# Editing a nanobody against Paraferrimonas flavodoxin

The starting design is a 119-residue nanobody that sits against a helix and a neighboring strand of flavodoxin from Paraferrimonas. Every structure and outcome here is a computed prediction, with no experimental measurement behind it.

Target sequence: MNRVTLVYGTVYGSAESVAESLEAYFIEQGLTTSLIEEATIDDITQLSPQEDLLIVITSTTGQGDLPETIYPLHQQLSEQFPLLNGLPFKVVALGDSSYTDSYCGAGQKMQTLLEELQGKPLSSMLAIDSLETMEPEQDALAWAQSFIEQRHDASVA

Starting nanobody: QVQLVESGGGLVQPGGSLRLSCAASGFTLSKLGNYWVRQAPGKGPEWLSHMGTGNGYIKYTDSVKGRFTISRDNAKNTLYLQMNSLKPDDTAVYYCVAIEHRRPSEVYWGQGTQVTVSS

Here is the predicted structure of the unmutated complex.
Amino acid sequence: MNRVTLVYGTVYGSAESVAESLEAYFIEQGLTTSLIEEATIDDITQLSPQEDLLIVITSTTGQGDLPETIYPLHQQLSEQFPLLNGLPFKVVALGDSSYTDSYCGAGQKMQTLLEELQGKPLSSMLAIDSLETMEPEQDALAWAQSFIEQRHDASVA
Amino acid sequence: QVQLVESGGGLVQPGGSLRLSCAASGFTLSKLGNYWVRQAPGKGPEWLSHMGTGNGYIKYTDSVKGRFTISRDNAKNTLYLQMNSLKPDDTAVYYCVAIEHRRPSEVYWGQGTQVTVSS
Repeated sequence: MNRVTLVYGTVYGSAESVAESLEAYFIEQGLTTSLIEEATIDDITQLSPQEDLLIVITSTTGQGDLPETIYPLHQQLSEQFPLLNGLPFKVVALGDSSYTDSYCGAGQKMQTLLEELQGKPLSSMLAIDSLETMEPEQDALAWAQSFIEQRHDASVA
Repeated sequence: QVQLVESGGGLVQPGGSLRLSCAASGFTLSKLGNYWVRQAPGKGPEWLSHMGTGNGYIKYTDSVKGRFTISRDNAKNTLYLQMNSLKPDDTAVYYCVAIEHRRPSEVYWGQGTQVTVSS
């Protein structure tokens, strides 16, 4: 009924592992779920604001830079600037807080761009700090569980 | 055509060990997310362990961390769960699950194998 689309950017596989954990969780919750390894602009613009949720999971490289696996998507979106008409989205950012000036910068770039494109953020970006956890999947799953609980309460009302 | 077949379940005493196997046919396990899931009577499914696509990240839920070990033999296209220090609370049907990342993702379940931990 509701559809979830997961896209990710990763250097060492942590964002991929988080994305796969969320995929399994949303499938268990009975949602139609897609995990897209090499997302392009068409994968975003085909989504329906009424039926689809976009989740972007990305690590950060360099000085707040997007990984090469998601940088092309950001570039295509920036250049073509398709309006998303209120497409609901969530950004899950992996970072290392010892880099205070650039912490989760890739996630912030995606958050800002999706807002500029008139996406509707579900909430503020989730920032997961590698200094605080070796298991970022647990933090992402906690958010997803809270989201599902809130969605259930709203649909009952 | 696509099939996951679990084996290795049975009755075991508390503190004992079992090794579950899951033989896959019709696809290559290393190209999918691999999971072990258990369901105890009257409870919802509990996703115990995850071996991700490719070389795969390996993760465990807290209830089995340190006692259970997921592994895969790519030549045999077989997933394993080594279960040590078994407790009565580990009694459940254990399922092998594979998820193919598609639009939408496709989920394949085995038939399950019963594990009973009892004195």

Numbering runs sequentially along each chain, without an antibody scheme. The target helix presents acidic E20 and E23 beside nonpolar A24 and I27. The nanobody covers it with Y35 from CDR1, framework residue W47 and parts of CDR2 and CDR3, while CDR3 also follows the target strand from T32 to L35.

Each mutant is made from, and compared with, the parent sequence, meaning the best design so far.

## I99V

Q: In CDR3, I99 rests against the target's E23, A24 and I27. Does I99V improve predicted binding?

A: No, it makes it worse. Valine reaches only I27, although the binder's Y57 gains a hydrogen bond to target S21. Isoleucine's extra carbon probably helps it span the helix surface.

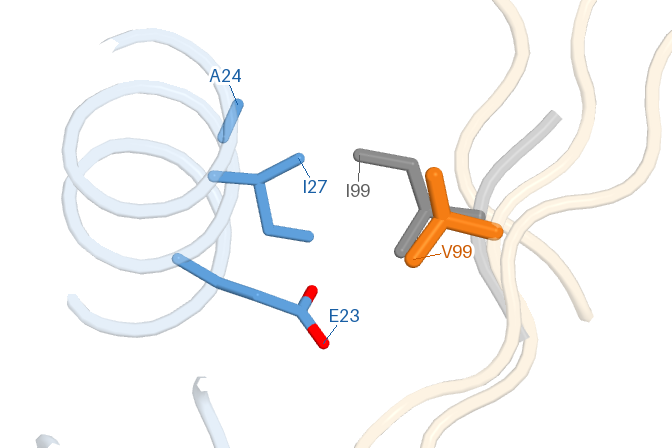
I99V beside E23, A24 and I27, with the old side chain gray, the new one orange and target residues blue. Only one of the repeated predictions is pictured each time, with dashes for its possible hydrogen bonds; only those that persist from model to model count as bonds in the text.

## P104A

Q: P104 in CDR3 lies against target T32. Is P104A likely to reinforce the interaction?

A: No, it is likely to undermine it badly. The nanobody can no longer be placed reliably on the target. Proline may support a bend in the loop that alanine holds poorly.

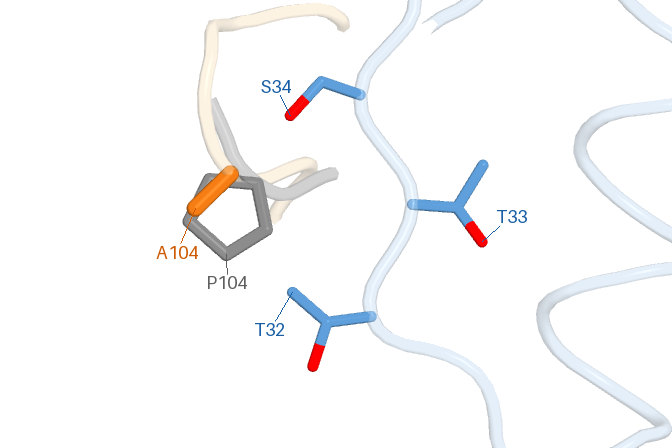
P104A beside target T32, T33 and S34.

## Y57G

Q: Y57 in CDR2 hydrogen-bonds to the target backbone at Y12, G13 and S14, and leans on G13, S14 and S17. Which word fits predicted binding after Y57G: stronger or weaker?

A: Neither; it is about equal, and the parent sequence stays. Glycine only grazes S17, which suggests that tyrosine's contacts bring little net benefit.

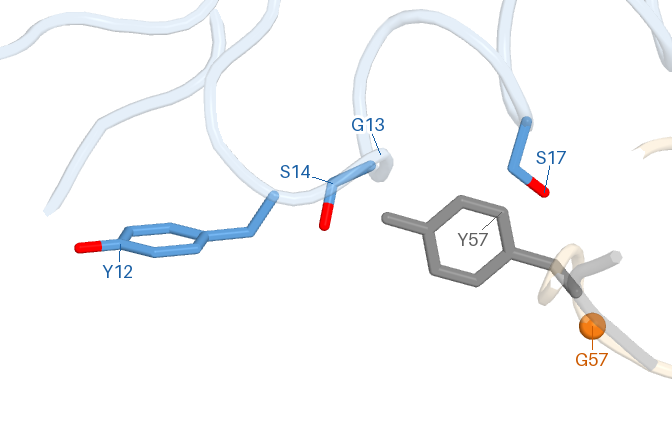
Y57G with target Y12, G13, S14 and S17.

## P104I

Q: P104I replaces the binder's proline next to target T32 with a branched side chain. Is it true that this would impair recognition?

A: True, recognition is predicted to suffer. Isoleucine still meets T32, and the binder's R103 gains a backbone hydrogen bond to target S34. The contacts don't explain the decline; loop shape might.

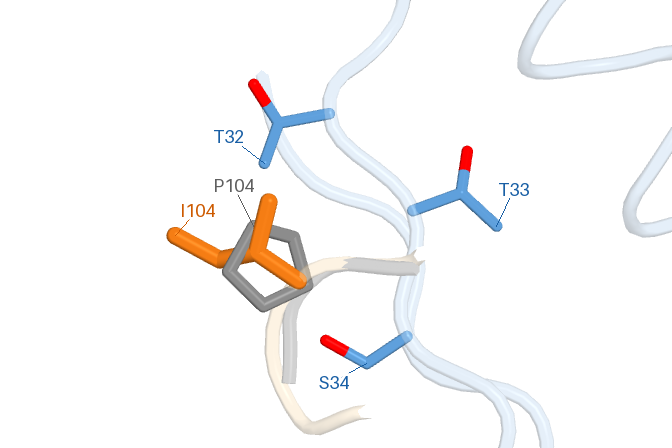
P104I near target T32, T33 and S34.

## P104L

Q: P104L puts leucine in place of that same proline against target T32. Should we expect the mutant to keep, gain or lose binding?

A: It is likely to lose a great deal, and no dependable bound arrangement emerges. Nonpolar bulk seems a poor substitute for proline's influence on the backbone.

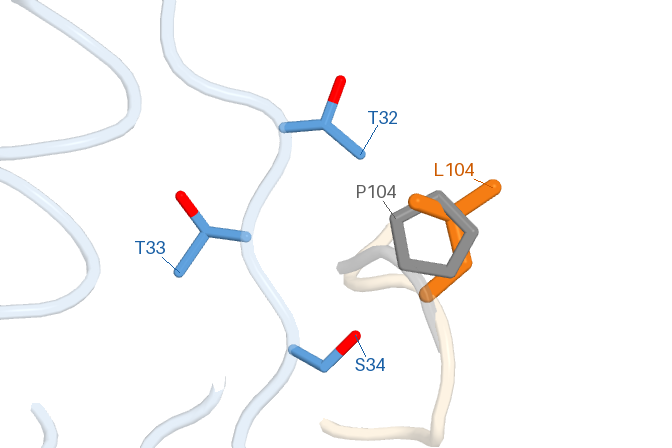
P104L alongside target T32, T33 and S34.

## S105A

Q: S105 in CDR3 nestles against target E23, hydrogen-bonding to it and to the backbone of T33. Its own backbone also pairs with T33. Does S105A improve modelled binding?

A: No, it weakens it. Only the backbone pairing survives. The serine hydroxyl probably matters because it bridges the target's helix and strand.

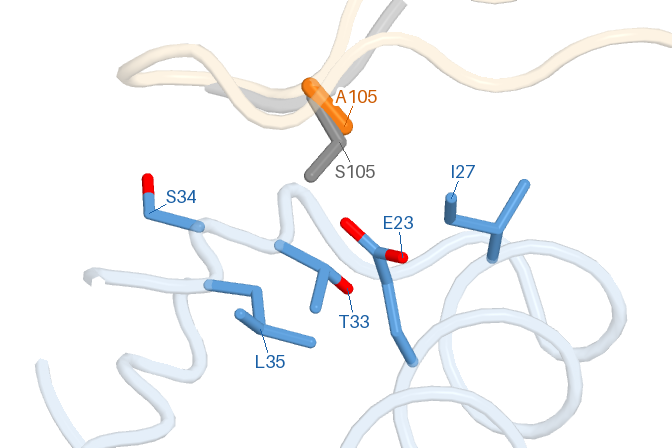
S105A with target E23, I27, T33, S34 and L35.

## H101V

Q: H101 in CDR3 hydrogen-bonds to target E20 and E23 and touches E20 and L35. Is the interaction likely to be reinforced by H101V?

A: No, it is likely to be severely undermined, with no convincing complex predicted. Valine's side chain cannot hydrogen-bond, so it would presumably leave those glutamates short of a partner.

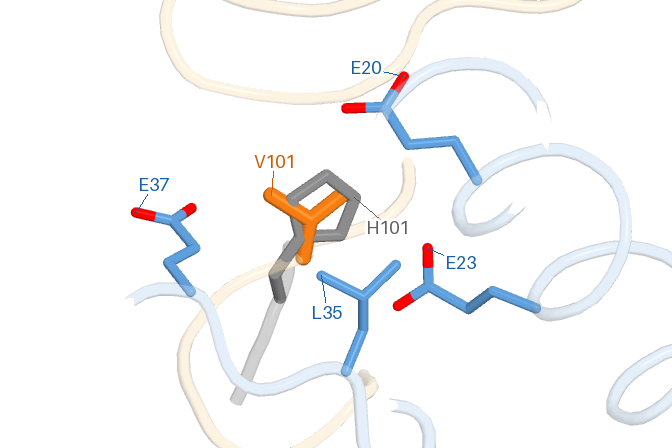
H101V laid onto the parent sequence's pose, with target E20, E23, L35 and E37.

## Y35R

Q: The binder's Y35 hydrogen-bonds to the backbone of target E20 and covers A24. Is predicted binding stronger or weaker with Y35R?

A: Weaker. Arginine touches A24 and bonds to its backbone, but the nanobody shifts. Its H50 loses target E20 and its W47 leaves A24, while its Y57 picks up target E137. That disruption probably outweighs any benefit of positive charge near an acidic helix.

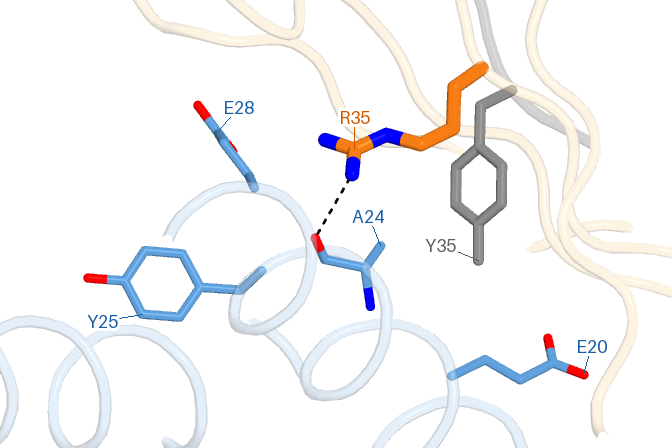
Y35R with target E20, A24, Y25 and E28.

## Y57I

Q: Y57I removes the binder's tyrosine that bonds to the target backbone from Y12 to S14 and lies over S17. The claim is that this would impair recognition. True?

A: Not true; predicted recognition improves, and Y57I joins the parent sequence. Isoleucine sits against S17, while the binder's W47 stops pressing on target E28. Since glycine roughly matches tyrosine here, a compact nonpolar group may offer useful contact without the cost of burying a hydroxyl.

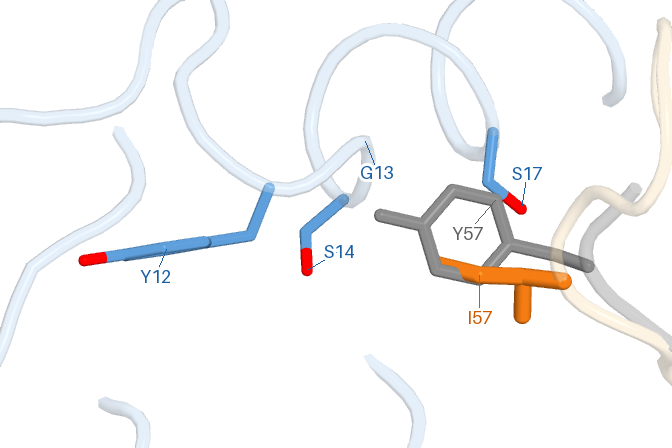
Y57I beside target Y12, G13, S14 and S17.

## T53I

Q: T53 in CDR2 hydrogen-bonds to target E20. Is the T53I mutant expected to keep, gain or lose binding?

A: It is likely to keep it, and the edit is not carried forward. Isoleucine contacts E20 and makes a backbone hydrogen bond with it, but the binder's H101 loses its own bond to E20. The changes may roughly cancel.

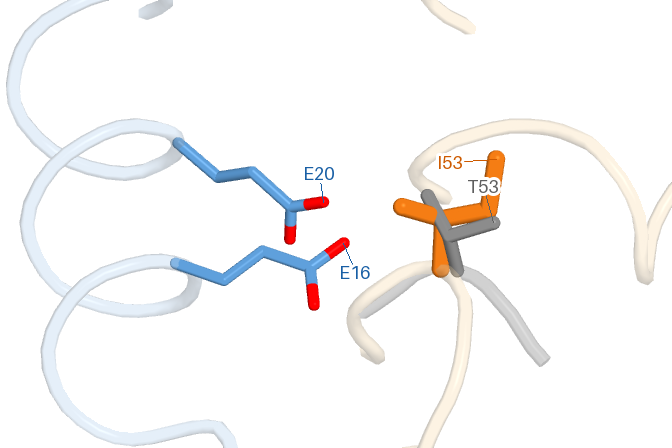
T53I near target E16 and E20.

## I99V on the Y57I background

Q: The binder's I99 still spans target E23, A24 and I27. With Y57I in place, does I99V improve predicted binding?

A: No, it again makes it worse. Valine only brushes E23 and I27. The binder's W47 gains contact with target I27 and E28, while its H101 stops resting on E20. The shorter side chain apparently underfills this spot in either background.

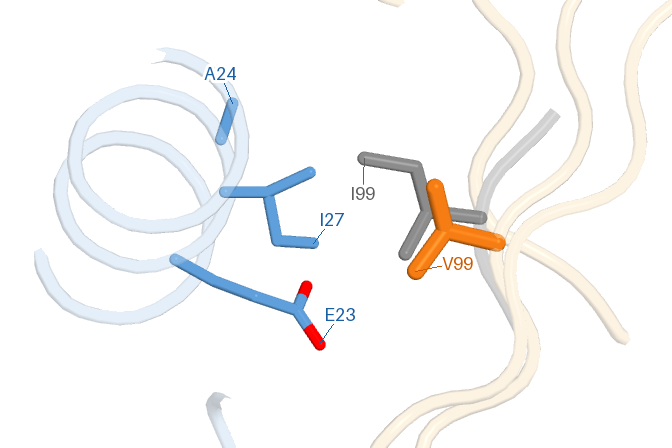
I99V with target E23, A24 and I27.

## P104D

Q: P104D swaps the binder's proline against target T32 for an acidic residue. Is that likely to reinforce the interaction?

A: Yes, reinforcement is predicted, and the parent sequence becomes Y57I+P104D. Aspartate keeps the T32 contact and adds a backbone hydrogen bond to target S34.

Its CDR3 neighbors adjust too: H101 settles against target E23, R102 pairs backbones with L35, and R103 bonds to Q46 while leaving I36. Aspartate, like proline, is common in turns, so it may suit this loop better than alanine, isoleucine or leucine does.

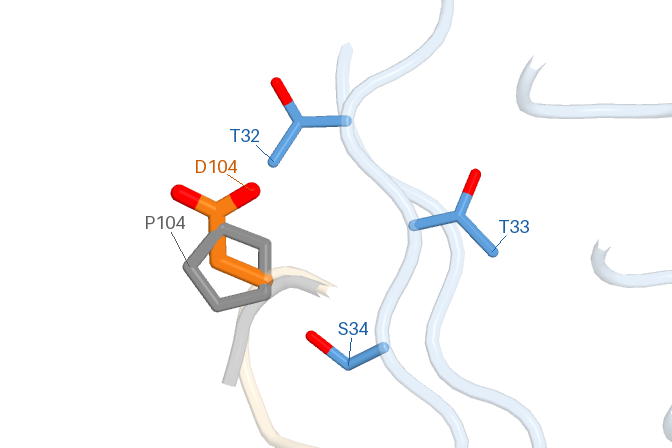
P104D beside target T32, T33 and S34.

## Y35R on the Y57I+P104D background

Q: The binder's Y35 still holds target A24 and the backbone of E20. Pick the word for predicted binding after Y35R: stronger or weaker?

A: Much weaker. This time no reliable placement is found. Both attempts suggest that flexible, charged arginine cannot reproduce the fit of tyrosine's ring against the helix.

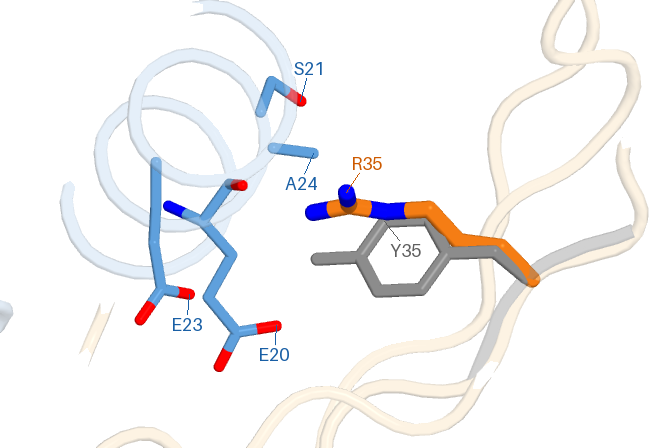
Y35R overlaid on the parent sequence's pose, with target E20, S21, E23 and A24.

## H101R

Q: The binder's H101 touches target E20, E23 and L35 and hydrogen-bonds to the glutamates. Is it true that H101R would impair recognition?

A: True, and the predicted loss is large, leaving the bound position uncertain. Arginine complements the glutamates' charge but is probably too long. With valine also faring poorly, this site seems to need histidine's shape as well as its polarity.

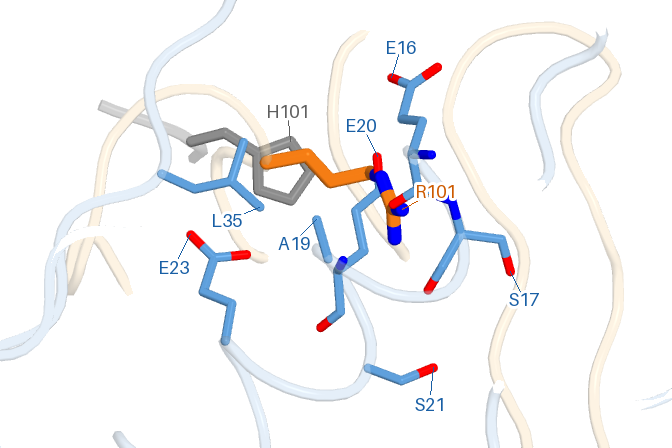
H101R laid onto the parent sequence's pose, with target residues including E20, E23 and L35.

## R102H

Q: R102 in CDR3 shares a backbone hydrogen bond with target L35. Would you expect R102H to keep, gain or lose binding?

A: It is predicted to lose heavily, with no trustworthy complex to inspect. Histidine could make the same backbone bond, so that contact doesn't explain the result.

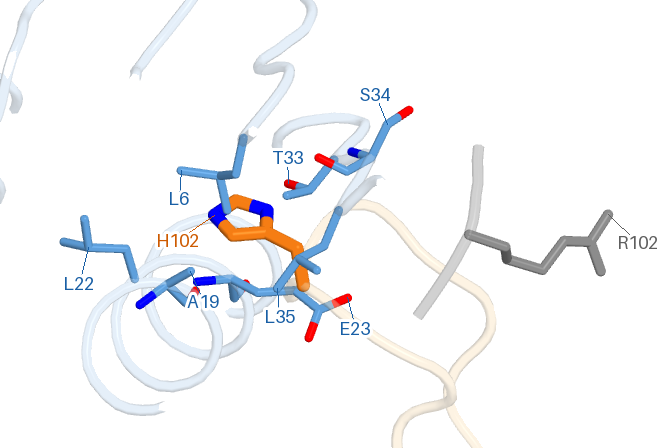
R102H superimposed on the parent sequence's pose, with target residues including E23, T33, S34 and L35.

## R103L

Q: R103 in CDR3 forms a salt bridge with target D43 and a hydrogen bond with Q46. Does R103L improve computed binding?

A: No, it makes it far worse, and the prediction settles on no clear pose. Leucine's side chain can make neither interaction, so the loop probably loses a polar anchor.

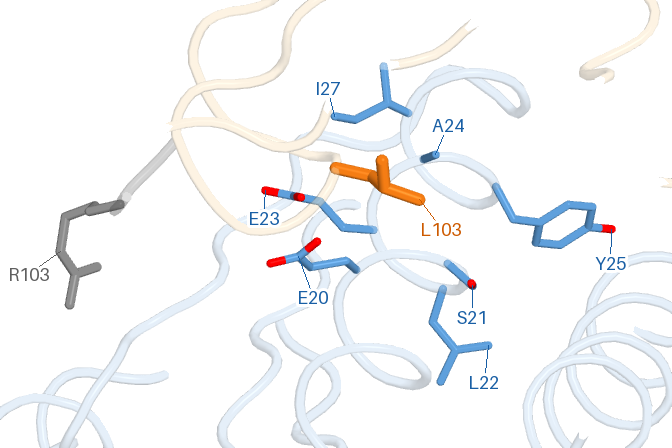
R103L laid onto the parent sequence's pose, with target residues including E20, E23, A24 and I27.

## S105F

Q: The binder's S105 links target E23 and T33 through hydrogen bonds. Is S105F likely to reinforce the interaction?

A: No, it is likely to undermine it sharply, and no credible binding mode appears. Like alanine, phenylalanine lacks the hydroxyl, and its ring may also crowd the space between helix and strand.

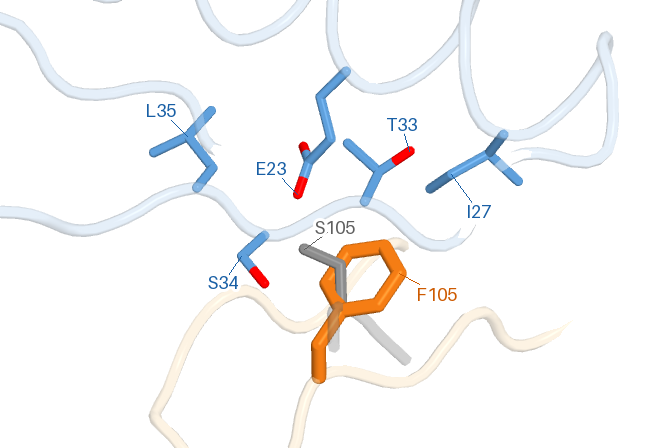
S105F overlaid on the parent sequence's pose, with target E23, I27, T33, S34 and L35.

## G52V

Q: G52 in CDR2 makes only glancing contact with target E20. Which describes predicted binding with G52V: stronger or weaker?

A: Stronger, and the edit is kept. Valine fits against target E16 and S17, and the binder's W47 gains a hydrogen bond to target E28. The new side chain probably fills space that glycine leaves empty.

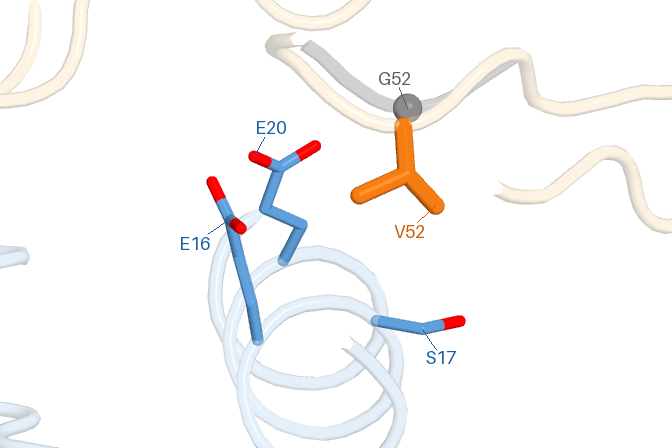
G52V beside target E16, S17 and E20.

## G52V+Y57I+P104D

The best design overall is G52V+Y57I+P104D, predicted to bind far better than the start.

Final nanobody: QVQLVESGGGLVQPGGSLRLSCAASGFTLSKLGNYWVRQAPGKGPEWLSHMVTGNGIIKYTDSVKGRFTISRDNAKNTLYLQMNSLKPDDTAVYYCVAIEHRRDSEVYWGQGTQVTVSS

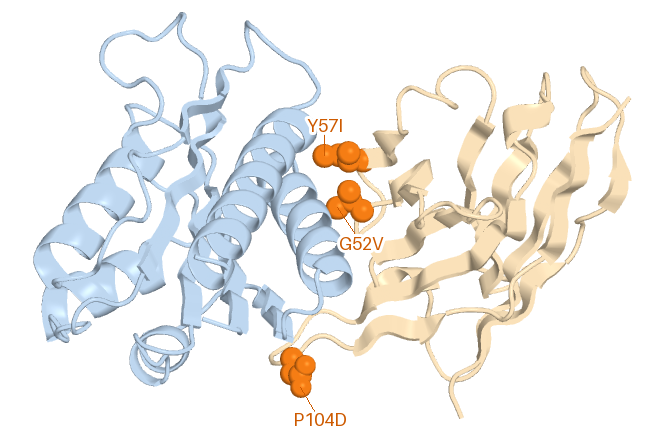
The final complex, with the target pale blue, the binder pale orange and the G52V+Y57I+P104D side chains as orange spheres.

## What this target wants from a binder

The predictions favor well-fitted hydrogen-bonding groups around the target's E20 and E23, supplied by the binder's H50, H101 and S105. Its T53 also bonds to E20 but tolerates a change to isoleucine. Around target A24 and I27, the modelled interface uses the binder's aromatic Y35 and W47 and nonpolar I99 and V107. Near target S17, compact branched side chains are favored at binder positions 52 and 57.

Along the target strand, the preferred CDR3 makes backbone hydrogen bonds through R102, D104 and S105, with aspartate the best residue tried at 104. The binder's R103 pairs with target D43. Its K59 and K65 form salt bridges with target E137 and E135, though no edit tests them.

The predictions argue against shortening I99, removing the S105 hydroxyl, putting alanine, isoleucine or leucine at 104, or making H101V, R102H or R103L. They also disfavor arginine at binder positions 35 and 101: even on this acidic surface, positive charge seems to help only where the side chain fits.